Researcher: The target is a bacterial transcriptional regulator of anaerobic benzoate catabolism: MNLHEIGHWIKANRRVKKLTQAEMAKKCGISRVTLGKLERGEFGNTSVIALYYLVKALGYEIDFKPIRNFGLPTLDEIAEAKANKT

The starting antibody Fv, numbered sequentially along each chain, is: VH: QVQLVQSGAEVKKPGASVKVSCKASGYTGIPGGIHWVRQAPGQGLEWMGETHWNDPDVTYNEKFKGKATMTRDTSTSTAYMELSSLRSEDTAVYYCTIELVNETVEQYWGQGTLVTVSS VL: DIVMTQTPLSLSVTPGQPASISCRSSQSLVDDDGYNLLEWYLQKPGQSPKLLIYKASDRFSGVPDRFSGSGSGTGFTLKISRVEAEDVGVYYCFQSRSFPDTFGGGTKLEIK

Modelled complex:
């Protein structure tokens, strides 16, 4: 998911909750300007803490997935897949 | 239960500075932004800007850029507005207000702080 | 800046009679999602302002149902179906559609 896709996802989830940008921003303790930027995929000068509280207010948590090397599995991924086959 | 208590009235001479405080108490959850609104004697309301607990961004009405500096201290739940280079036209009541959006919209106003600038 | 123009500047109302206050904005207050970002406030004598209506028509918690808001785009109305003595004060419309947020000039409501 790229930054623009993340921004679109934020906007879609806010609209599902039927909240204005201002109402969602207030719920998170962040500025309306910051929320607008995040929804447009403009993350360059925004606080990570603002993103954290926004994601939390939407009912989600931040999680990290490893990036696959050019679509190829790593040696660890291959080994893990073989271990799960029986 | 939720209260916004502002610092007391101040009398200042032109050129001085003043720092108005706004302490929030009695709320649960994450407080929203803190807005500052002024009201000159016998006049209407004017929005000055806002600060936020979980965001370092400060949004100023351009009219007050350079005049007002808005800060907050999350550990004491206190917002501050400092007015510099005071002039007689800065004489006004200054209000702070917060809004909480949980299940319902909640909004609270401080009692106002009169700042008088006179020679 | 969005200019908010209120009419009338003042009105005197006999208790029990209706009152109507108009607010016009110099630009549309509709956001990208279709919400009208318009609020109404009452400042009673000697008190801080209090929110009455938000999103043009949503009544704030604890506000009596004799208060109603309507309108969209650039024209908005606050109505009081039966004015009571406690309704005396100055009414302000307020927009948060574009920075800076701006108030109307106010409408003073008095009892005859």
């Amino acid at each position: 998911m790229n930054l623009h896709e993340i921004g679109h996802w934020i906007k879609a989830n806010r609209r599902v909750k039927k909240l204005t940008q201002a109402e969602m921003a207030k719920k998170c303790g962040i500025s309306r300007v910051t929320l607008g930027k995040l929804e447009r995929g403009e993350f360059g000068n925004t606080s990570v803490i603002a993103l954290y509280y926004l994601v939390k207010a939407l009912g989600y948590e931040i999680d990290f997935k490893p990036i696959r090397n050019f679509g190829l599995p790593t040696l660890d991924e291959i080994a893990e897949a073989k271990a799960n086959k029986t | 239960q939720v209260q916004l208590v502002q610092s007391g009235a101040e009398v200042k001479k032109p050129g001085a500075s003043v720092k108005v405080s706004c302490k929030a108490s009695g709320y649960t959850g994450i407080p929203g932004g803190i807005h500052w609104v002024r009201q000159a004697p016998g006049q209407g309301l004017e929005w000055m800007g806002e600060t936020h607990w979980n965001d370092p961004d400060v949004t100023y009405n351009e009219k007050f850029k350079g005049k007002a500096t808005m800060t907050r201290d999350t550990s004491t739940s206190t917002a501050y507005m400092e007015l510099s280079s005071l002039r007689s036209e800065d004489t006004a009541v200054y209000y702070c207000t917060i809004e909480l959006v949980n299940e319902t919209v909640e909004q609270y106003w401080g009692q106002g702080t009169l700042v008088t600038v006179s020679s | 800046d969005i200019v908010m123009t209120q009419t009338p500047l003042s009105l005197s109302v006999t208790p029990g009679q209706p009152a109507s206050i108009s607010c016009r904005s110099s630009q549309s207050l509709v956001d990208d999602d279709g919400y009208n970002l318009l609020e109404w406030y009452l400042q009673k004598p000697g008190q801080s302002p209090k929110l009455l209506i938000y999103k043009a028509s949503d009544r704030f918690s604890g506000v009596p149902d004799r208060f109603s808001g309507s309108g969209s785009g650039t024209g908005f109305t606050l109505k009081i179906s039966r004015v009571e003595a406690e309704d005396v004060g100055v009414y302000y419309c307020f927009q948060s559609r574009s920075f800076p947020d701006t108030f109307g000039g106010g409408t003073k409501l008095e009892i005859k």

Where does it sit?

Modeller: Across target helices and loops, mainly from Arg14 to Thr34. VH CDR-H2 covers target Cys28 to Thr34, CDR-H3 meets Glu23, Lys26 and Lys27, and VL reaches Arg14, Arg15, Thr20 and Arg32. All structures and binding effects here are computed, not measured.

Researcher: Is a candidate with VH N54D, VH N102H and VL Y35G likely to gain or lose affinity?

Modeller: Likely to lose a great deal. In the template, our best design so far, VH Asn54 hydrogen-bonds to the target backbone at Cys28 and Gly29, VL Tyr35 bonds to the Lys18 backbone, and VH Asn102 grazes Lys27. The candidate has no reliable pose, and no single substitution can be blamed.

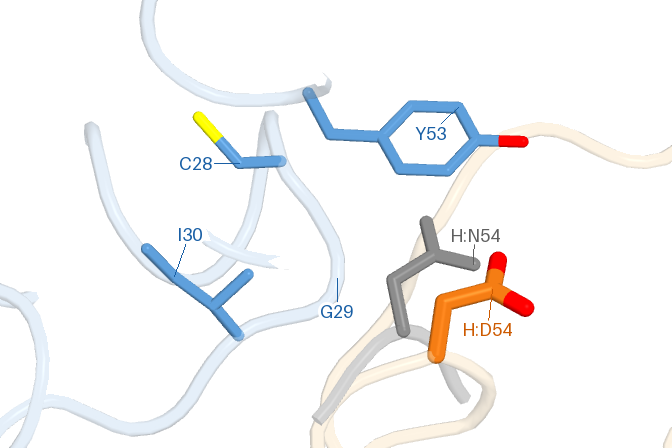
VH N54D overlaid on the template pose near target Cys28, Gly29 and Tyr53, with the old side chain gray, the new orange and target residues blue. Here and below, any dashes link polar atoms that lie close in one sampled model; a bond that most other predictions lack is treated as absent in the text.

Researcher: What do VH V105Q and VL D31L mean for engagement?

Modeller: Probably much weaker engagement, with no dependable pose. VH Val105 only brushes target Glu23, and VL Asp31 only brushes Thr20, so the contacts don't explain it.

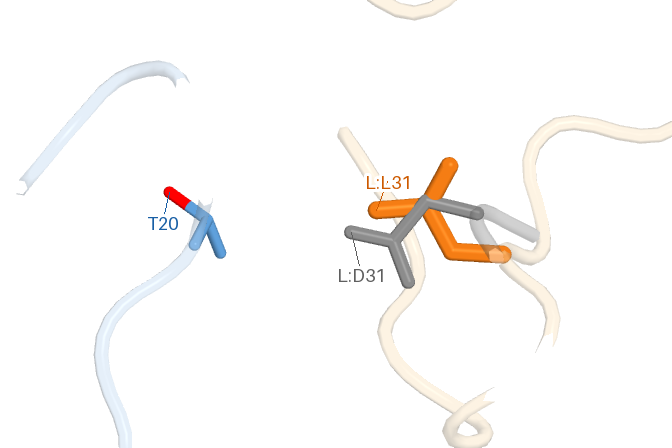
VL D31L overlaid on the template pose near target Thr20.

Researcher: What is the expected effect of VH V105Y?

Modeller: Essentially none. Tyrosine reaches from CDR-H3 to hydrogen-bond with target Lys26, but an exposed bond may do little more than replace one to water. Valine stays.

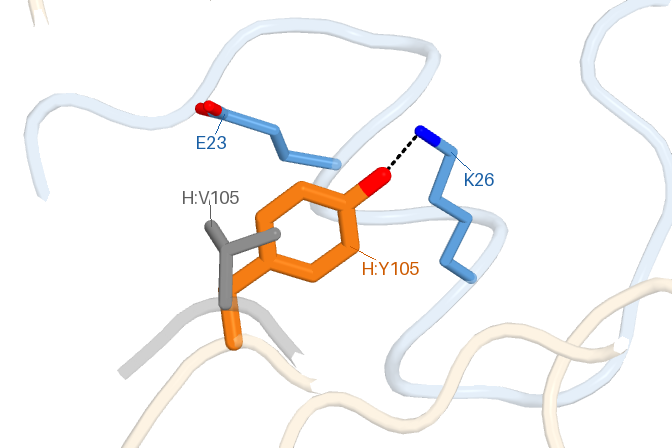
VH V105Y with target Glu23 and Lys26.

Researcher: Do VH D57E, T59L and E99G leave affinity intact?

Modeller: Predicted affinity actually increases. In CDR-H2, the longer Glu57 keeps the hydrogen bond to target Ser31, adds one to Thr34 and rests against Val33. Leu59 also packs against that valine, which threonine hardly reached. Gly99 gives up a salt bridge to target Lys26. Better nonpolar cover may outweigh that loss, though the effects aren't separated. All three enter the template.

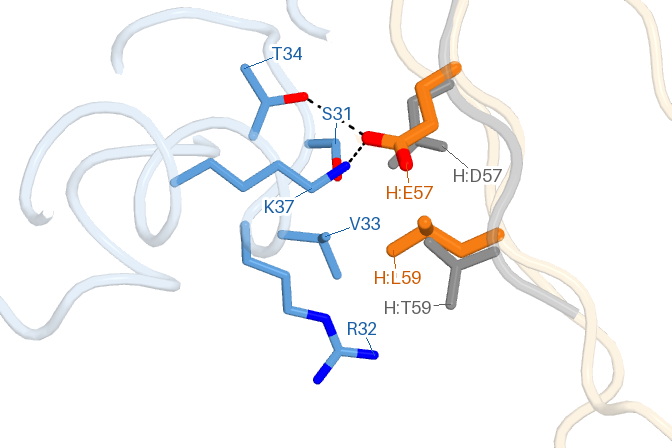
VH D57E and T59L with target Ser31, Val33 and Thr34.

Researcher: Would VH N102L with Q107N make a poorer binder?

Modeller: Yes, a poorer one is predicted. VH Asn102 has a backbone hydrogen bond to target Lys27, whereas leucine lies against Glu23. VH Glu103 gains a salt bridge to Lys27, but VH Val101 loses its packing on Glu23, Lys26 and Lys27. Neither side chain at VH 107 makes steady contact.

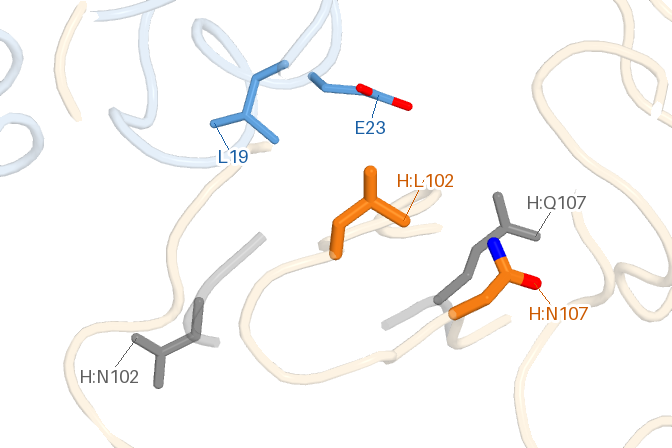
VH N102L and Q107N near target Leu19 and Glu23, with the template overlaid on the new pose.

Researcher: How do VL F99Y and D101E affect the bound state?

Modeller: It is predicted to be strongly destabilised. In CDR-L3, Tyr99 packs against target Arg32 and Val33, where phenylalanine now only skims Arg32. However, Glu101 loses aspartate's salt bridge to Arg32, and the bridge from VH Glu50 goes too. I suspect this charge pairing needs precise geometry, though either substitution could disturb it.

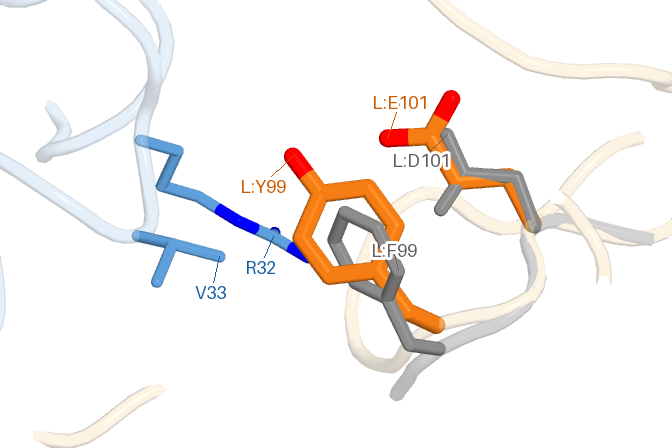
VL F99Y and D101E with target Arg32 and Val33.

Researcher: Is VH N102L alone likely to gain or lose affinity?

Modeller: Likely to lose it. Leucine contacts target Leu19 and Glu23, but the backbone bond to Lys27 disappears, as does VH Val101's contact with that lysine. It seems to shift CDR-H3 unfavorably, with no help needed from Q107N.

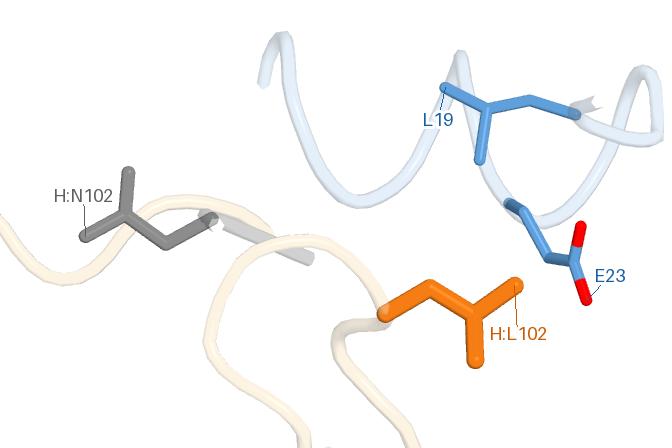
VH N102L near target Leu19 and Glu23, with the template overlaid on the new pose.

Researcher: What does VH D55N do to engagement?

Modeller: It probably weakens it greatly, leaving no trustworthy pose. VH Asp55 hydrogen-bonds to target Thr34 and the Ser31 backbone while lying against Ile30 and Ala50. Asparagine is similar in size but neutral, with a donor replacing one acceptor oxygen. The site apparently wants the carboxylate.

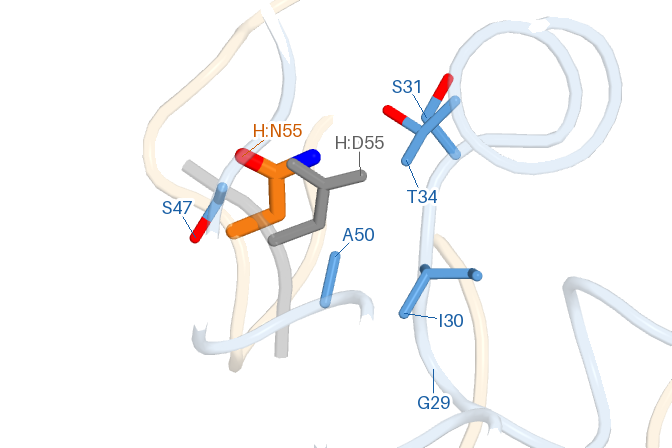
VH D55N overlaid on the template pose near target Ile30, Ser31, Thr34 and Ala50.

Researcher: What should I expect from VH V105M?

Modeller: No real effect on binding is expected. A faint touch on target Glu23 becomes one on Lys26. With tyrosine also tolerated, this position looks peripheral, which casts suspicion on VL D31L in the earlier pair without clearing glutamine.

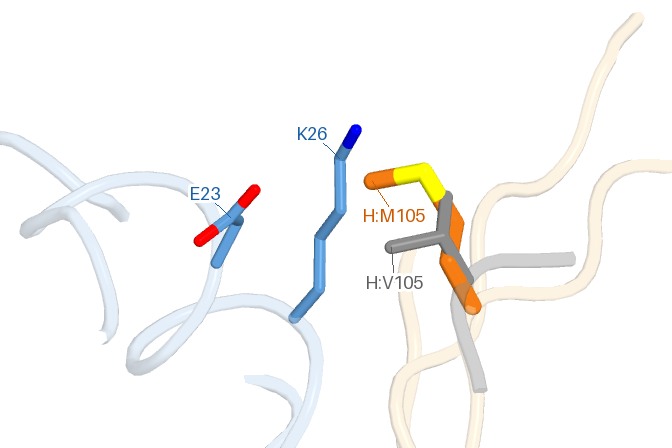
VH V105M with target Glu23 and Lys26.

Researcher: Does affinity survive VH E57H?

Modeller: Yes, it is predicted to hold. Histidine loses the bond to target Thr34 but keeps the Ser31 bond and the packing on Ser31 and Val33. Reach and polarity may matter more here than charge. Glutamate stays.

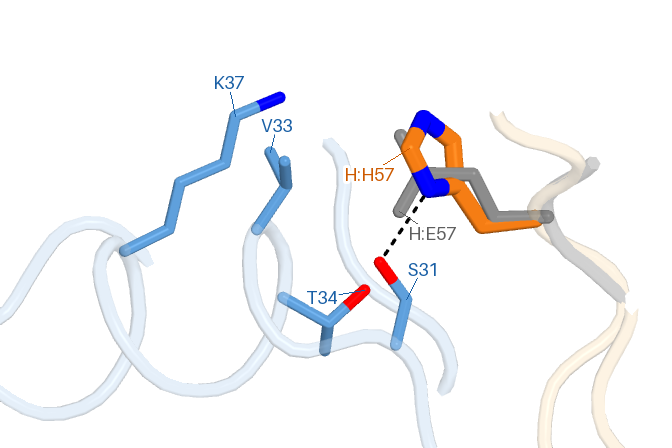
VH E57H with target Ser31, Val33 and Thr34.

Researcher: Would VH P31Q make it a poorer binder?

Modeller: No, it is modelled as about as good as before. This CDR-H1 position trades packing on target Cys28 for Lys27. VH Ile30 regains contact with target Tyr53, while VH Val101 loses Lys27. The exchanges seem to cancel, and proline stays.

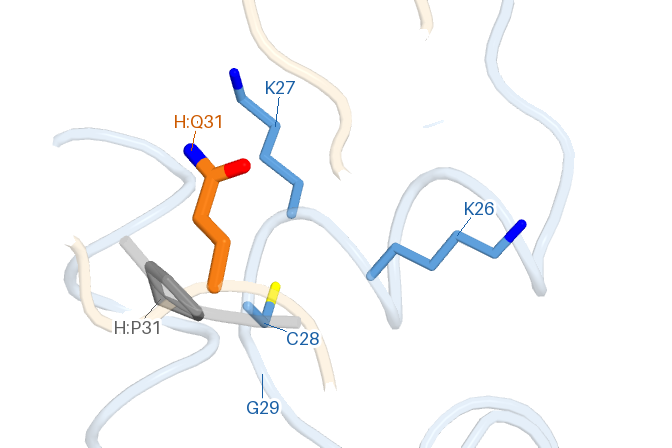
VH P31Q with target Lys27 and Cys28.

Researcher: What is the impact of VH E50L on the bound state?

Modeller: Severe predicted destabilisation, with no credible pose. VH Glu50 forms a salt bridge with target Arg32. Leucine cannot, presumably leaving that charge poorly compensated within the interface.

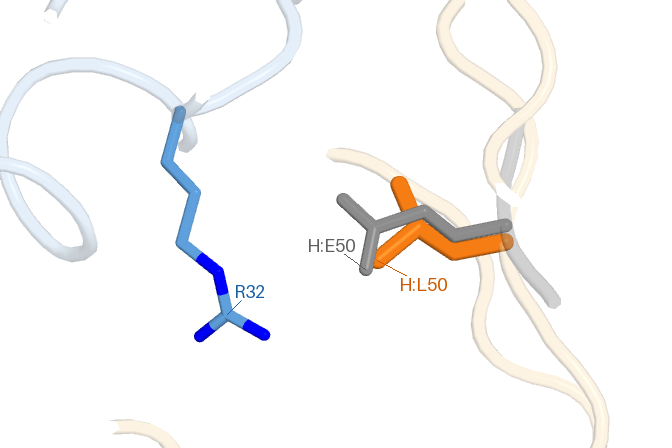
VH E50L overlaid on the template pose near target Arg32.

Researcher: Is VL F99M likely to raise or lower affinity?

Modeller: Likely to raise it. Methionine packs against target Arg32, which phenylalanine scarcely meets. A flexible chain may fit alongside the arginine without disturbing its salt bridges. Packing alone seems insufficient, since tyrosine also made it in the pair that lost those bridges. Met99 joins the template.

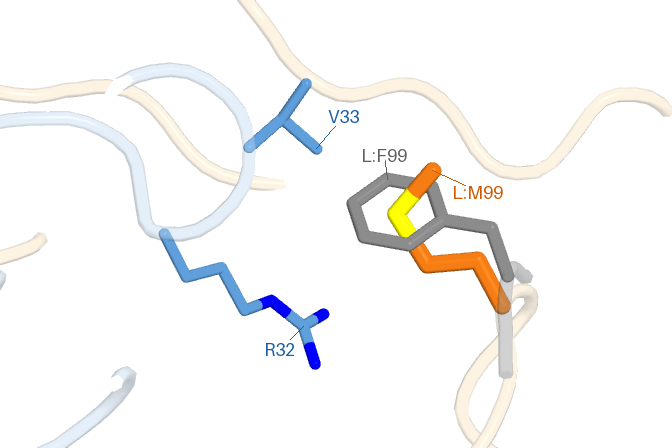
VL F99M with target Arg32 and Val33.

Researcher: What follows for engagement from VH G33V and L100I?

Modeller: Probably stronger engagement. VH Val33 packs against target Lys26, where glycine made no steady contact, and neither leucine nor isoleucine at VH 100 holds one. VH Trp53 gains a backbone bond to target Gly29, while VH Glu57 loses a salt bridge to Lys37. Valine may fill a gap beside the lysine's hydrocarbon stem, but isoleucine could help indirectly. Both are carried forward.

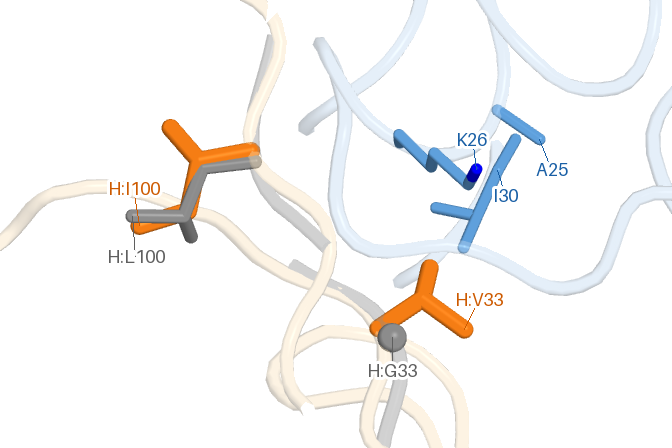
VH G33V and L100I with target Ala25, Lys26 and Ile30.

Researcher: What is the expected effect of VH V33L?

Modeller: It is expected to diminish binding. Leucine still meets target Lys26 and also reaches Gly29, yet may crowd the stretch that CDR-H2 holds by its backbone. Valine remains.

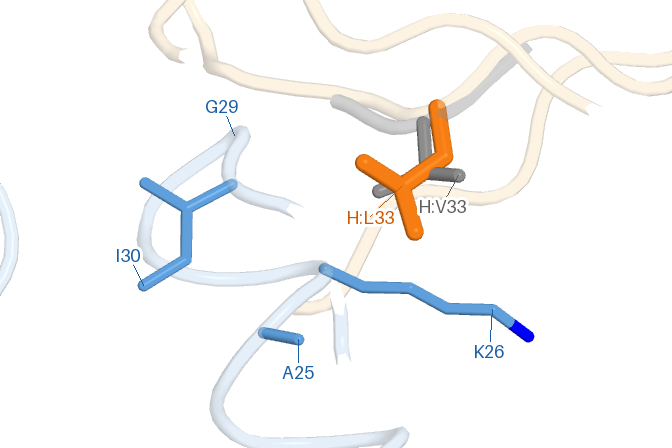
VH V33L with target Lys26 and Gly29.

Researcher: Which design comes out best?

Modeller: The template carrying VH G33V, D57E, T59L, E99G and L100I, plus VL F99M. It has a confidently modelled interface and is predicted to bind far better than the start: VH: QVQLVQSGAEVKKPGASVKVSCKASGYTGIPGVIHWVRQAPGQGLEWMGETHWNDPEVLYNEKFKGKATMTRDTSTSTAYMELSSLRSEDTAVYYCTIGIVNETVEQYWGQGTLVTVSS VL: DIVMTQTPLSLSVTPGQPASISCRSSQSLVDDDGYNLLEWYLQKPGQSPKLLIYKASDRFSGVPDRFSGSGSGTGFTLKISRVEAEDVGVYYCFQSRSMPDTFGGGTKLEIK

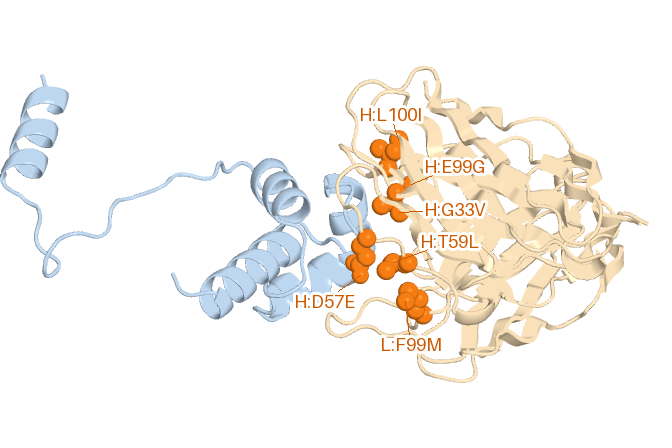
The final complex, with the target pale blue, the binder pale orange and side chains that differ from the start as orange spheres.

Researcher: What does this target want from a binder?

Modeller: The predictions favor acidic side chains at its polar anchors: VH Glu50 and VL Asp101 at target Arg32, and VH Asp55 at Ser31 and Thr34. The best design also retains VH Asn54 and VL Tyr35 against the target backbone, VL Asp33 at Arg14 and Arg15, and VL Lys55 at Glu23, though none is tested alone.

Around these, they favor fitted nonpolar packing: valine at VH 33 and 101 by target Lys26, leucine at VH 59 by target Val33, and flexible methionine at VL 99. VH 57 takes glutamate or histidine, and VH 31 and 105 tolerate some variety. They argue against neutralising VH Glu50 or Asp55, disturbing the Arg32 salt bridges, or putting leucine at VH 33 or 102.